Antibody Fv design against a Thauera DUF6858 family protein

The target was a DUF6858 family protein from Thauera sp.: MQSKLLADKYPIHVLELAKNETEYAHLDDLLKAIEARAAADPTVRLIATFDHLSHTRQIGGEIRPDILAAKNLIFCFGVKLLDPAMMAVRPRSIGFAELPDRFVVSFLEAPMPEANRKMIEWVSALRKAA

The starting Fv, numbered sequentially along each chain, was: VH: QVQLQQSGPGLVKPSGTLSLTCAVSGASILDDVFWSWVRQSPGRGLEWIGGILSDGDTEYSPSLKSRVTMSVDQPKNQFSLHLTSVTAADTAVYYCARYRPRIMYWGQGTLVTVSS VL: DIQLTQSPSSLSVSVGDRVTITCRASQAVIDLLAWYQQKPGKAPKLLLYAASRLHSGVPSRFSGSGSGTDFTLTISSLQPEDFATYYCQHHWSGIFFGGGTKVEIK

In silico complex, binder last:
């Protein structure tokens, strides 16, 4: 798992996972694995899955040819909504992309250490020793 | 330009409550950052106390969490620290900090002495 | 909690020396590690984050390496303004600092 600045600006965490480094064959299997981990945590509310590749195709957008699938798992931490402007940064998402030889799993860095750690643990667990 | 200005008493009696406030200028307290407190003593070096998000969510150091509370005062653009039941071991320089998960902005520091 | 152990606790060095400071975590923190410089009477100043990423405005003589449990801060050629105390810090489970390494003039 690696910390990066997307577009030299947005701090993200990224796992590039070769298809032989995981027991999961398809992007949906990775997504379901993370979904199960999040569902087991009572402080986390699962919200939705978004198919970004299908969306981009439907609106006629440009897609890099080697992106075979792209989805977002949408969820939220926290139990309070005390500032209406927080809707700009909530809910959170973990993004999944499938390439011919690997998966790319990424998310925006959380300012609260515990929330950030949970997402890192969920994503890091996708890499299985065999 | 972000600036953090600390205020609060520098002397607290044993068993009392340490209370400090950090005024934020050049940024909004509502920013999506972790408004944090860190203290420094000769015996323990730098020690994170905890932090608060603009929505009131907190994370406290496990060693201090039973004695710590924090709050945000949105109209005043400030956040505050309260540490109860203080002893001489709580004597330190206290810093407020803007954490995103690294500290680029610190307050000026306040020496708080716990003494009878 | 994940403890950070810095080595050495102090160094006596000369201008121009290569300085290496180590930080060991009691459990893996991946690359969630930062380095700070502190001069007497002042708040700490961020040098590096994500183990090896140089903060804006920090001179290129500072570098960081490591991941997991073992990390190093290197100053390739010490300058007079680099005499200070250096701290590592992780944000894996909370925010925790190492004990510090004081770099002194000899």
């Amino acid at each position: 798992m690696q910390s990066k600045l997307l577009a030299d600006k947005y701090p993200i965490h990224v796992l590039e996972l070769a298809k032989n480094e995981t027991e999961y064959a398809h992007l949906d299997d990775l997504l379901k694995a993370i979904e199960a981990r999040a569902a087991a945590d009572p402080t986390v509310r699962l919200i939705a899955t978004f198919d970004h590749l299908s969306h981009t195709r439907q609106i006629g957008g440009e897609i890099r040819p080697d992106i075979l699938a792209a989805k977002n798992l949408i969820f939220c931490f926290g139990v309070k909504l005390l500032d209406p402007a927080m809707m700009a940064v909530r809910p959170r998402s973990i993004g999944f992309a499938e390439l011919p030889d690997r998966f790319v799993v990424s998310f925006l860095e959380a300012p609260m250490p515990e929330a950030n750690r949970k997402m890192i643990e969920w994503v890091s667990a996708l890499r299985k020793a065999a | 330009q972000v600036q953090l200005q600390q205020s609060g008493p520098g002397l607290v009696k044993p068993s009392g409550t340490l209370s400090l406030t950090c005024a934020v200028s050049g940024a909004s307290i509502l920013d999506d950052v972790f408004w944090s407190w860190v203290r420094q003593s000769p015996g323990r070096g730098l020690e994170w106390i905890g932090g608060i998000l603009s929505d009131g969510d907190t994370e406290y150091s496990p060693s201090l969490k039973s004695r710590v509370t924090m709050s945000v005062d949105q109209p005043k653009n400030q956040f505050s620290l309260h540490l109860t039941s203080v002893t001489a071991a709580d004597t330190a320089v206290y810093y407020c900090a803007r954490y995103r998960p690294r500290i680029m902005y610190w307050g000026q520091g306040t020496l708080v002495t716990v003494s009878s | 909690d994940i403890q950070l152990t810095q080595s050495p606790s102090s160094l006596s060095v000369s201008v121009g020396d290569r300085v290496t400071i180590t930080c060991r975590a009691s459990q893996a923190v991946i690359d969630l590690l930062a380095w700070y410089q502190q001069k007497p009477g002042k708040a700490p100043k961020l040098l590096l984050y994500a183990a090896s990423r140089l903060h804006s405005g920090v001179p290129s003589r500072f570098s960081g390496s490591g991941s997991g449990t073992d990390f190093t801060l290197t100053i390739s050629s010490l300058q007079p303004e680099d005499f200070a105390t250096y701290y590592c810090q992780h944000h894996w489970s909370g925010i925790f600092f190492g004990g510090g390494t004081k770099v002194e003039i000899k």

All structures and outcomes were computed rather than measured, so every effect on binding is a prediction.

1. A variant with heavy serine 54 to lysine (CDR-H2) and light isoleucine 95 to methionine (CDR-L3) showed a loss in predicted affinity. Heavy Ser54 had grazed target Met86, and light Ile95 had rested on target Pro113. The variant could not be placed reliably on the target, and neither swap could be blamed alone. The starting design remained the incumbent, the best so far.

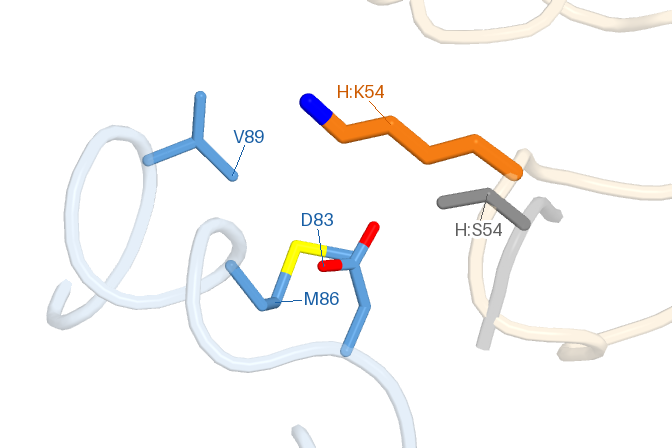
Heavy serine 54 to lysine is shown with the old side chain in gray, the new in orange, and target Asp83, Met86 and Val89 in blue. Only one of the repeated predictions is pictured each time, with dashes for its possible hydrogen bonds; the text counts only contacts that most of the models share.

2. When light aspartate 31 to glycine (CDR-L1) was introduced into the incumbent, predicted binding declined sharply. The aspartate had lain against target Ser3, hydrogen bonding to its backbone and side chain. No dependable complex emerged, but glycine has no side chain to make those bonds, which probably explained the loss. The swap was dropped.

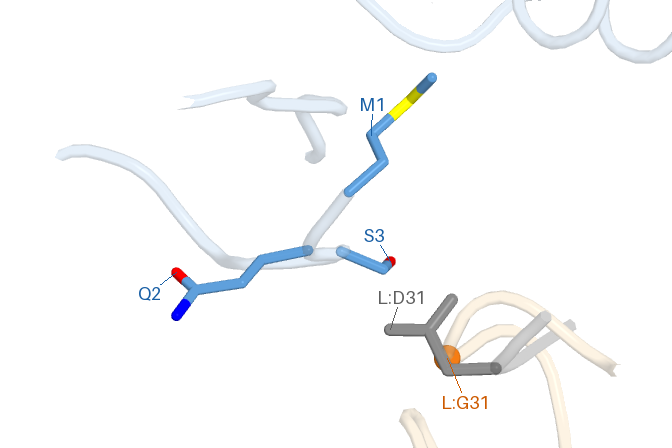
Light aspartate 31 to glycine is shown with target Met1, Gln2 and Ser3.

3. Given light aspartate 31 to histidine, the binder was expected to bind worse. Its position on the target was again uncertain. Histidine can hydrogen bond, but its bulkier, mostly neutral ring presumably could not reproduce the carboxylate's fit at target Ser3. The incumbent stood.

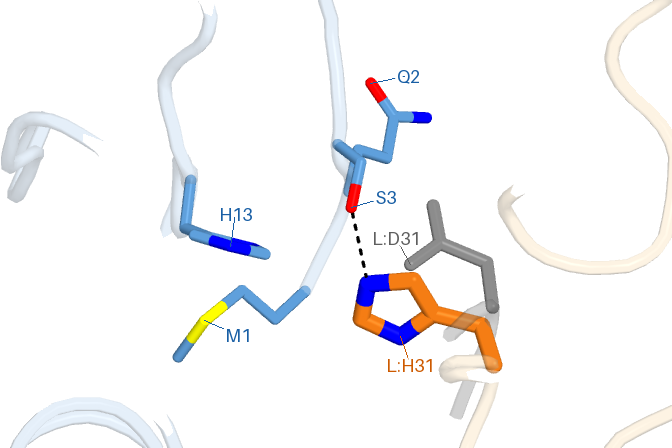
Light aspartate 31 to histidine appears beside target Met1, Gln2, Ser3 and His13.

4. By the model's reckoning, the variant with heavy proline 101 to tyrosine and heavy arginine 102 to tyrosine (CDR-H3) was a far weaker binder. Heavy Pro101 had sat against target Glu109 and Pro111, while heavy Arg102 had formed a salt bridge with that glutamate. Lost charge pairing or crowding by the rings could have been responsible, but no trustworthy structure was available to tell. Neither swap was kept.

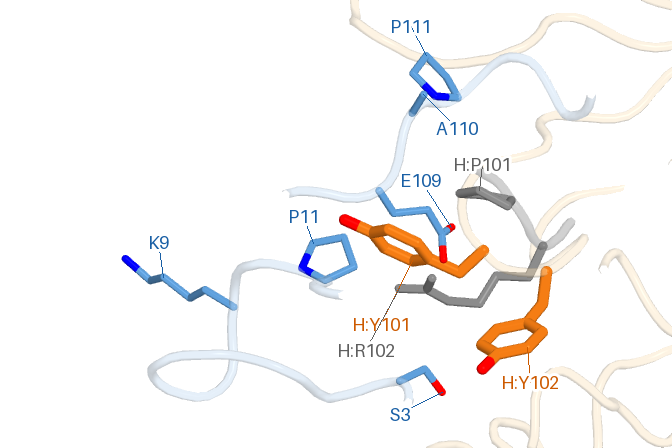
Heavy proline 101 and arginine 102, each swapped to tyrosine, appear with target Pro11, Glu109 and Pro111.

5. Light isoleucine 30 to serine (CDR-L1) was examined, and it enhanced predicted binding. Isoleucine had touched target Met1 and Ile120, whereas serine only brushed Met1. Elsewhere, heavy Arg100 gained a hydrogen bond to the target Glu109 backbone and contact with target Pro111, heavy Arg102 reached target Pro11, and heavy Tyr99 drew away from target Pro113. The smaller residue may have let the Fv settle with CDR-H3 better engaged. This variant became the incumbent.

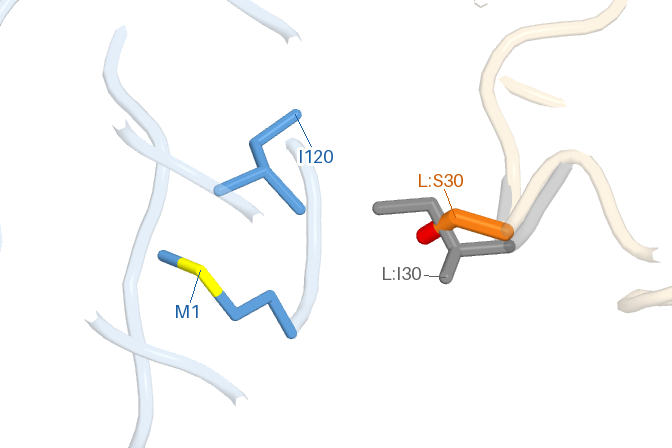
Light isoleucine 30 to serine is shown with target Met1 and Ile120.

6. The variant with heavy glutamate 59 to glutamine (CDR-H2) showed a gain in computed affinity. Glutamate had hydrogen bonded to the backbone of target Glu114 while sitting near that residue's negative charge. Glutamine kept the bond and the packing against target Met112 and Glu114, though not Pro113. The neutral amide likely helped by relieving repulsion, and the swap was carried forward.

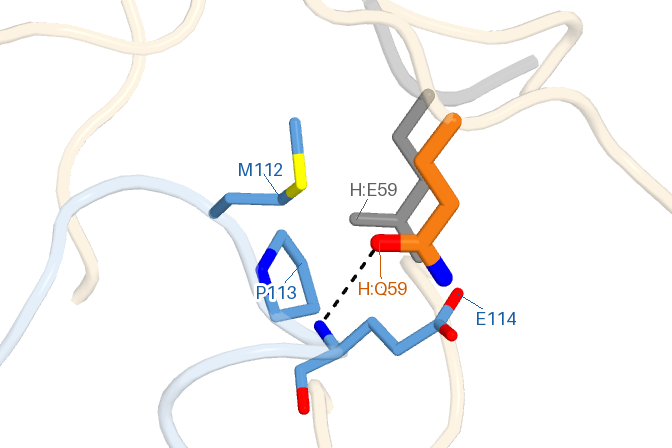
Heavy glutamate 59 to glutamine appears beside target Met112, Pro113 and Glu114.

7. When light aspartate 31 to asparagine was introduced, modelled binding declined. Asparagine still lay against target Ser3 and bonded to its backbone, but lost the bond to its hydroxyl, suggesting that a carboxylate was the better acceptor here. Despite some new contacts elsewhere, light Leu32 also left target Ile120, and light Trp92 left target Arg117 and Glu121. Aspartate was retained.

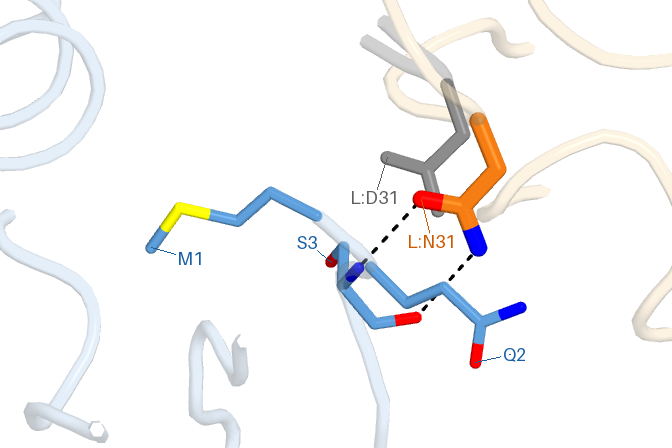
Light aspartate 31 to asparagine is shown with target Met1, Gln2 and Ser3.

8. Given heavy proline 101 to serine and light serine 93 to glycine (CDR-L3), the binder was expected to bind better. Where proline had merely rested on target Glu109, heavy Ser101 hydrogen bonded to it through both backbone and side chain, and light His91 bonded to it too. Proline lacks a backbone NH, so adding donors plausibly suited the glutamate. Light Gly93 skimmed target Arg117, as the serine had, plus Pro113 and Glu114, while heavy Leu30 lost contact with target Asp83. The swaps could not be credited separately, and both entered the incumbent.

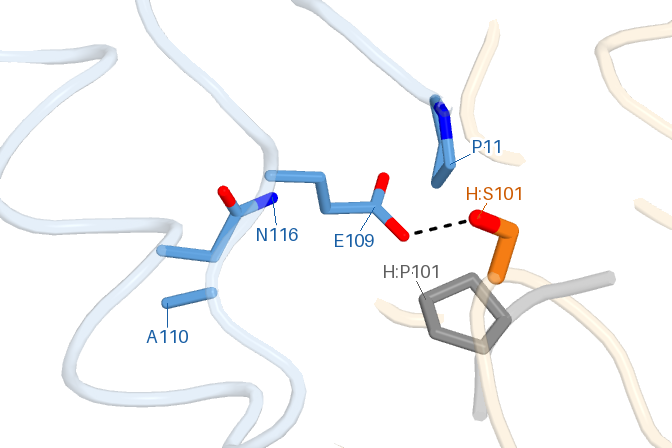
Heavy proline 101 to serine appears with target Pro11, Glu109, Ala110 and Asn116.

9. By the model's reckoning, the heavy tyrosine 99 to phenylalanine variant (CDR-H3) was a weaker binder than the incumbent. Tyrosine had only grazed target Pro111 and Pro113, and phenylalanine grazed Pro111, so direct contacts explained little. The hydroxyl may have supported the loop, since heavy Arg100 lost its hold on target Pro11 and the Glu109 backbone while heavy Arg102 reached target Ser3 and Lys4. Tyrosine stayed.

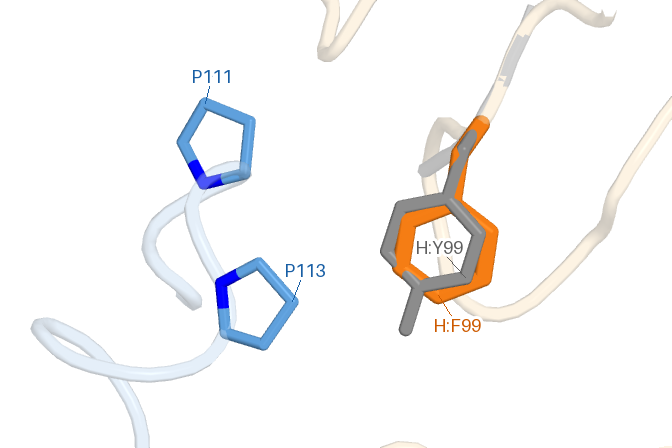
Heavy tyrosine 99 to phenylalanine is shown with target Pro111 and Pro113.

10. A variant with heavy serine 54 to glycine and light histidine 91 to serine (CDR-L3) showed a gain in predicted affinity. Heavy Gly54 gave up a faint touch on target Met86, and light Ser91 traded the histidine's hydrogen bond with target Glu109 for marginal contact with Pro113. However, heavy Arg100 now formed a salt bridge with target Glu109, and heavy Leu30 returned to target Asp83. The smaller side chains may have made room for these contacts, though neither was tested alone. Both were adopted.

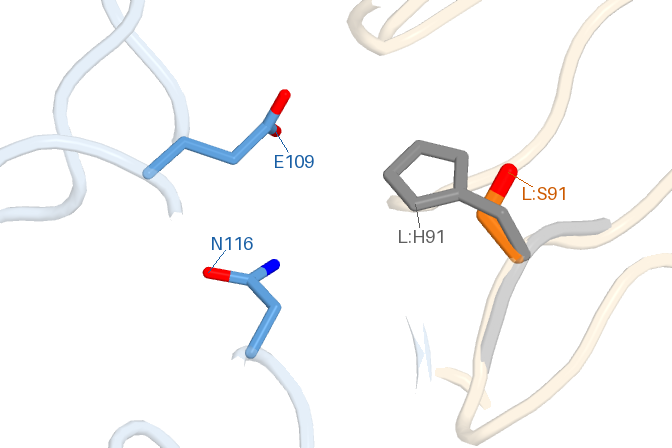
Light histidine 91 to serine appears beside target Glu109 and Asn116.

11. When heavy leucine 30 to glycine (CDR-H1) was introduced, predicted binding fell steeply. Leucine had packed against target Asp83, whereas glycine scarcely reached Asp83 or Met86. Salt bridges from heavy Asp32 to target Arg90 and heavy Asp57 to target Lys80 also disappeared, although heavy Asp55 picked up target Arg90. Glycine may have both removed packing and loosened the loop. The incumbent was unchanged.

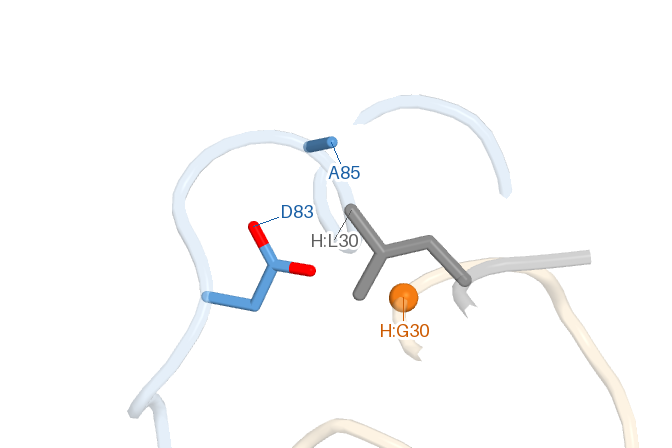
Heavy leucine 30 to glycine is shown with target Asp83 and Ala85.

12. Given heavy threonine 58 to serine (CDR-H2) and heavy serine 101 to tyrosine, the binder was expected to bind worse. Heavy position 58 brushed target Met112 either way. Heavy Tyr101 leaned on target Pro11 but lost the serine's hydrogen bonds to target Glu109, and heavy Arg100 also released that glutamate, with heavy Arg102 taking over the salt bridge. Disturbance of this polar network was a plausible cause, although the swaps were not separated. Both were discarded.

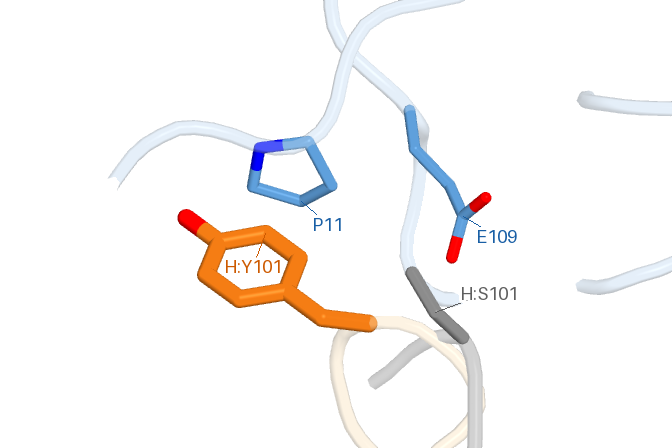
Heavy serine 101 to tyrosine appears with target Pro11 and Glu109.

13. In the model, the variant with heavy aspartate 55 to phenylalanine (CDR-H2) and heavy arginine 100 to valine (CDR-H3) was a much weaker binder. The aspartate had hardly met target Leu82, while phenylalanine lay against target Asp83, Ala85 and Met86. Valine, short and uncharged, kept none of the arginine's contacts with target Pro11, Glu109 and Pro111, and heavy Leu30 and Asp32 also lost contacts. The new packing apparently could not compensate, but each swap's share was unresolved. Neither was kept.

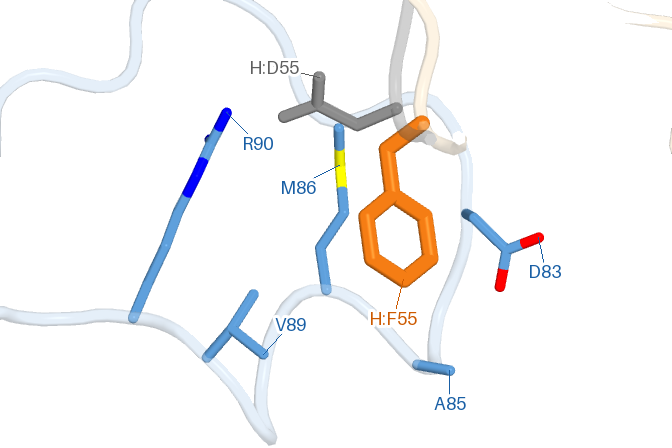
Heavy aspartate 55 to phenylalanine is shown with target Asp83, Ala85, Met86, Val89 and Arg90.

14. Light tryptophan 92 to glutamine (CDR-L3) was examined, and it greatly diminished predicted binding. The indole had covered target Arg117, Ile120 and Glu121 along a helix, whereas glutamine made no lasting contact. Heavy Arg100 also lost its bonds to target Glu109. A broad ring probably suited this helix face better than a flexible amide, and tryptophan was retained.

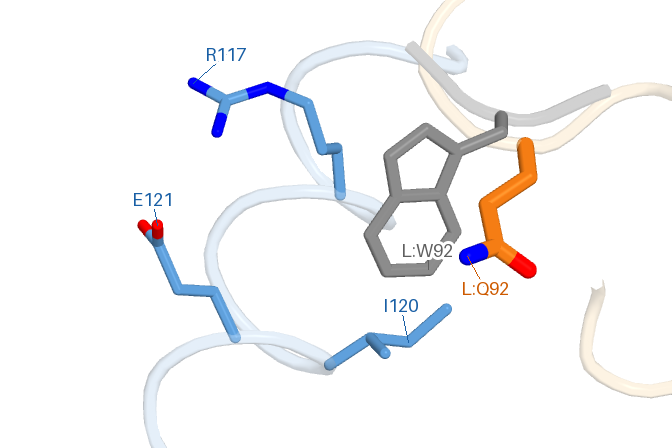
Light tryptophan 92 to glutamine appears beside target Arg117, Ile120 and Glu121.

15. A variant with heavy aspartate 57 to threonine (CDR-H2) and light aspartate 31 to glutamate showed a large loss in computed affinity. Heavy Thr57 touched target Met112 in place of the salt bridge to target Lys80. Light Glu31 kept the charge but only skimmed target Gln2 and Ser3, perhaps being too long for the aspartate's hydrogen bonds. Either loss could have mattered, and the incumbent stood.

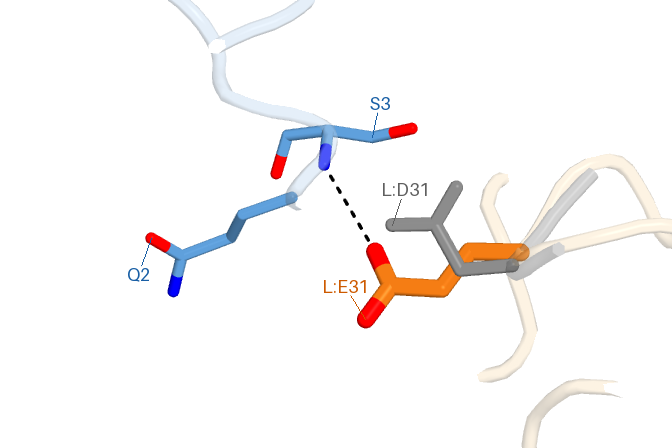
Light aspartate 31 to glutamate is shown with target Gln2 and Ser3.

16. When heavy phenylalanine 34 to valine (CDR-H1) was introduced, modelled binding declined sharply. The ring had spanned target Pro111, Met112 and Pro113, but valine fell short of Pro113. Heavy Leu53 left target Pro111, and heavy Asp32 and Asp57 lost their salt bridges to target Arg90 and Lys80, respectively. The ring's size seemed to matter beyond hydrophobicity alone, and the swap was rejected.

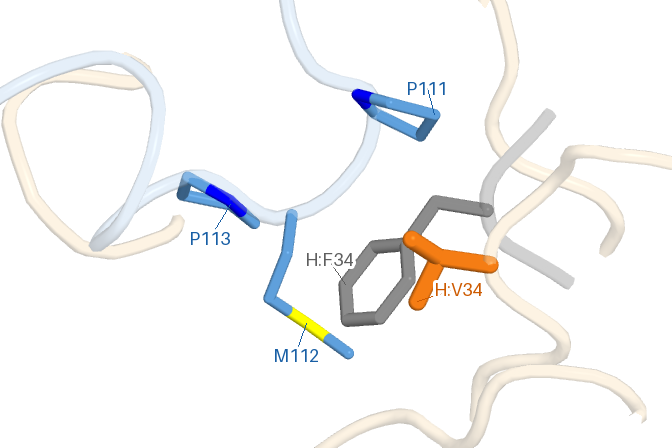
Heavy phenylalanine 34 to valine appears with target Pro111, Met112 and Pro113.

The best design was variant 10, predicted to bind far better than the start, with a confidently modelled interface. It carried heavy Gly54, Gln59 and Ser101 and light Ser30, Ser91 and Gly93: VH: QVQLQQSGPGLVKPSGTLSLTCAVSGASILDDVFWSWVRQSPGRGLEWIGGILGDGDTQYSPSLKSRVTMSVDQPKNQFSLHLTSVTAADTAVYYCARYRSRIMYWGQGTLVTVSS VL: DIQLTQSPSSLSVSVGDRVTITCRASQAVSDLLAWYQQKPGKAPKLLLYAASRLHSGVPSRFSGSGSGTDFTLTISSLQPEDFATYYCQHSWGGIFFGGGTKVEIK

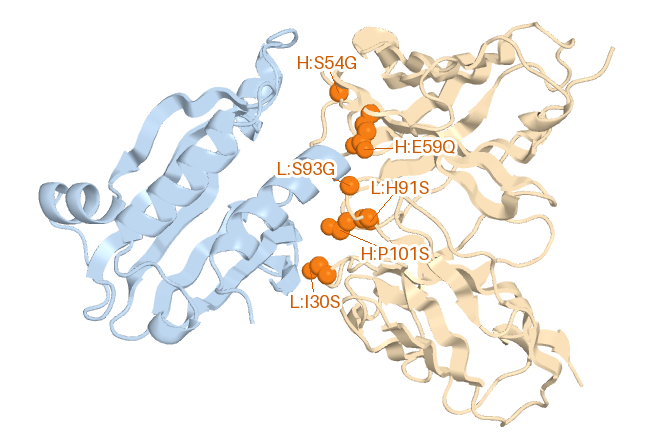
The final complex is shown with the target in pale blue, the binder in pale orange, and side chains that differ from the start as orange spheres.

The predictions favored large nonpolar side chains as anchors: heavy Phe34 across target Pro111 to Pro113, light Trp92 on the target helix at Arg117 to Glu121, and heavy Leu30 against target Asp83. At target Glu109 they favored a positive charge and hydrogen bond donors, supplied by heavy Arg100 and Ser101, although those positions were changed only in paired swaps.

Preferred charge depended on the neighbor. Heavy Asp32 paired with target Arg90 and Arg92, and heavy Asp57 with target Lys80, while neutral heavy Gln59 suited target Glu114. At target Ser3, no variant replacing light Asp31 matched the aspartate.

Small residues were favored at light 30 and, as pairs, at heavy 54 with light 91 and heavy 101 with light 93. The predictions argued against shrinking the anchors, removing the hydroxyl of heavy Tyr99, placing an acid beside target Glu114 and, less certainly, putting tyrosine at heavy 101.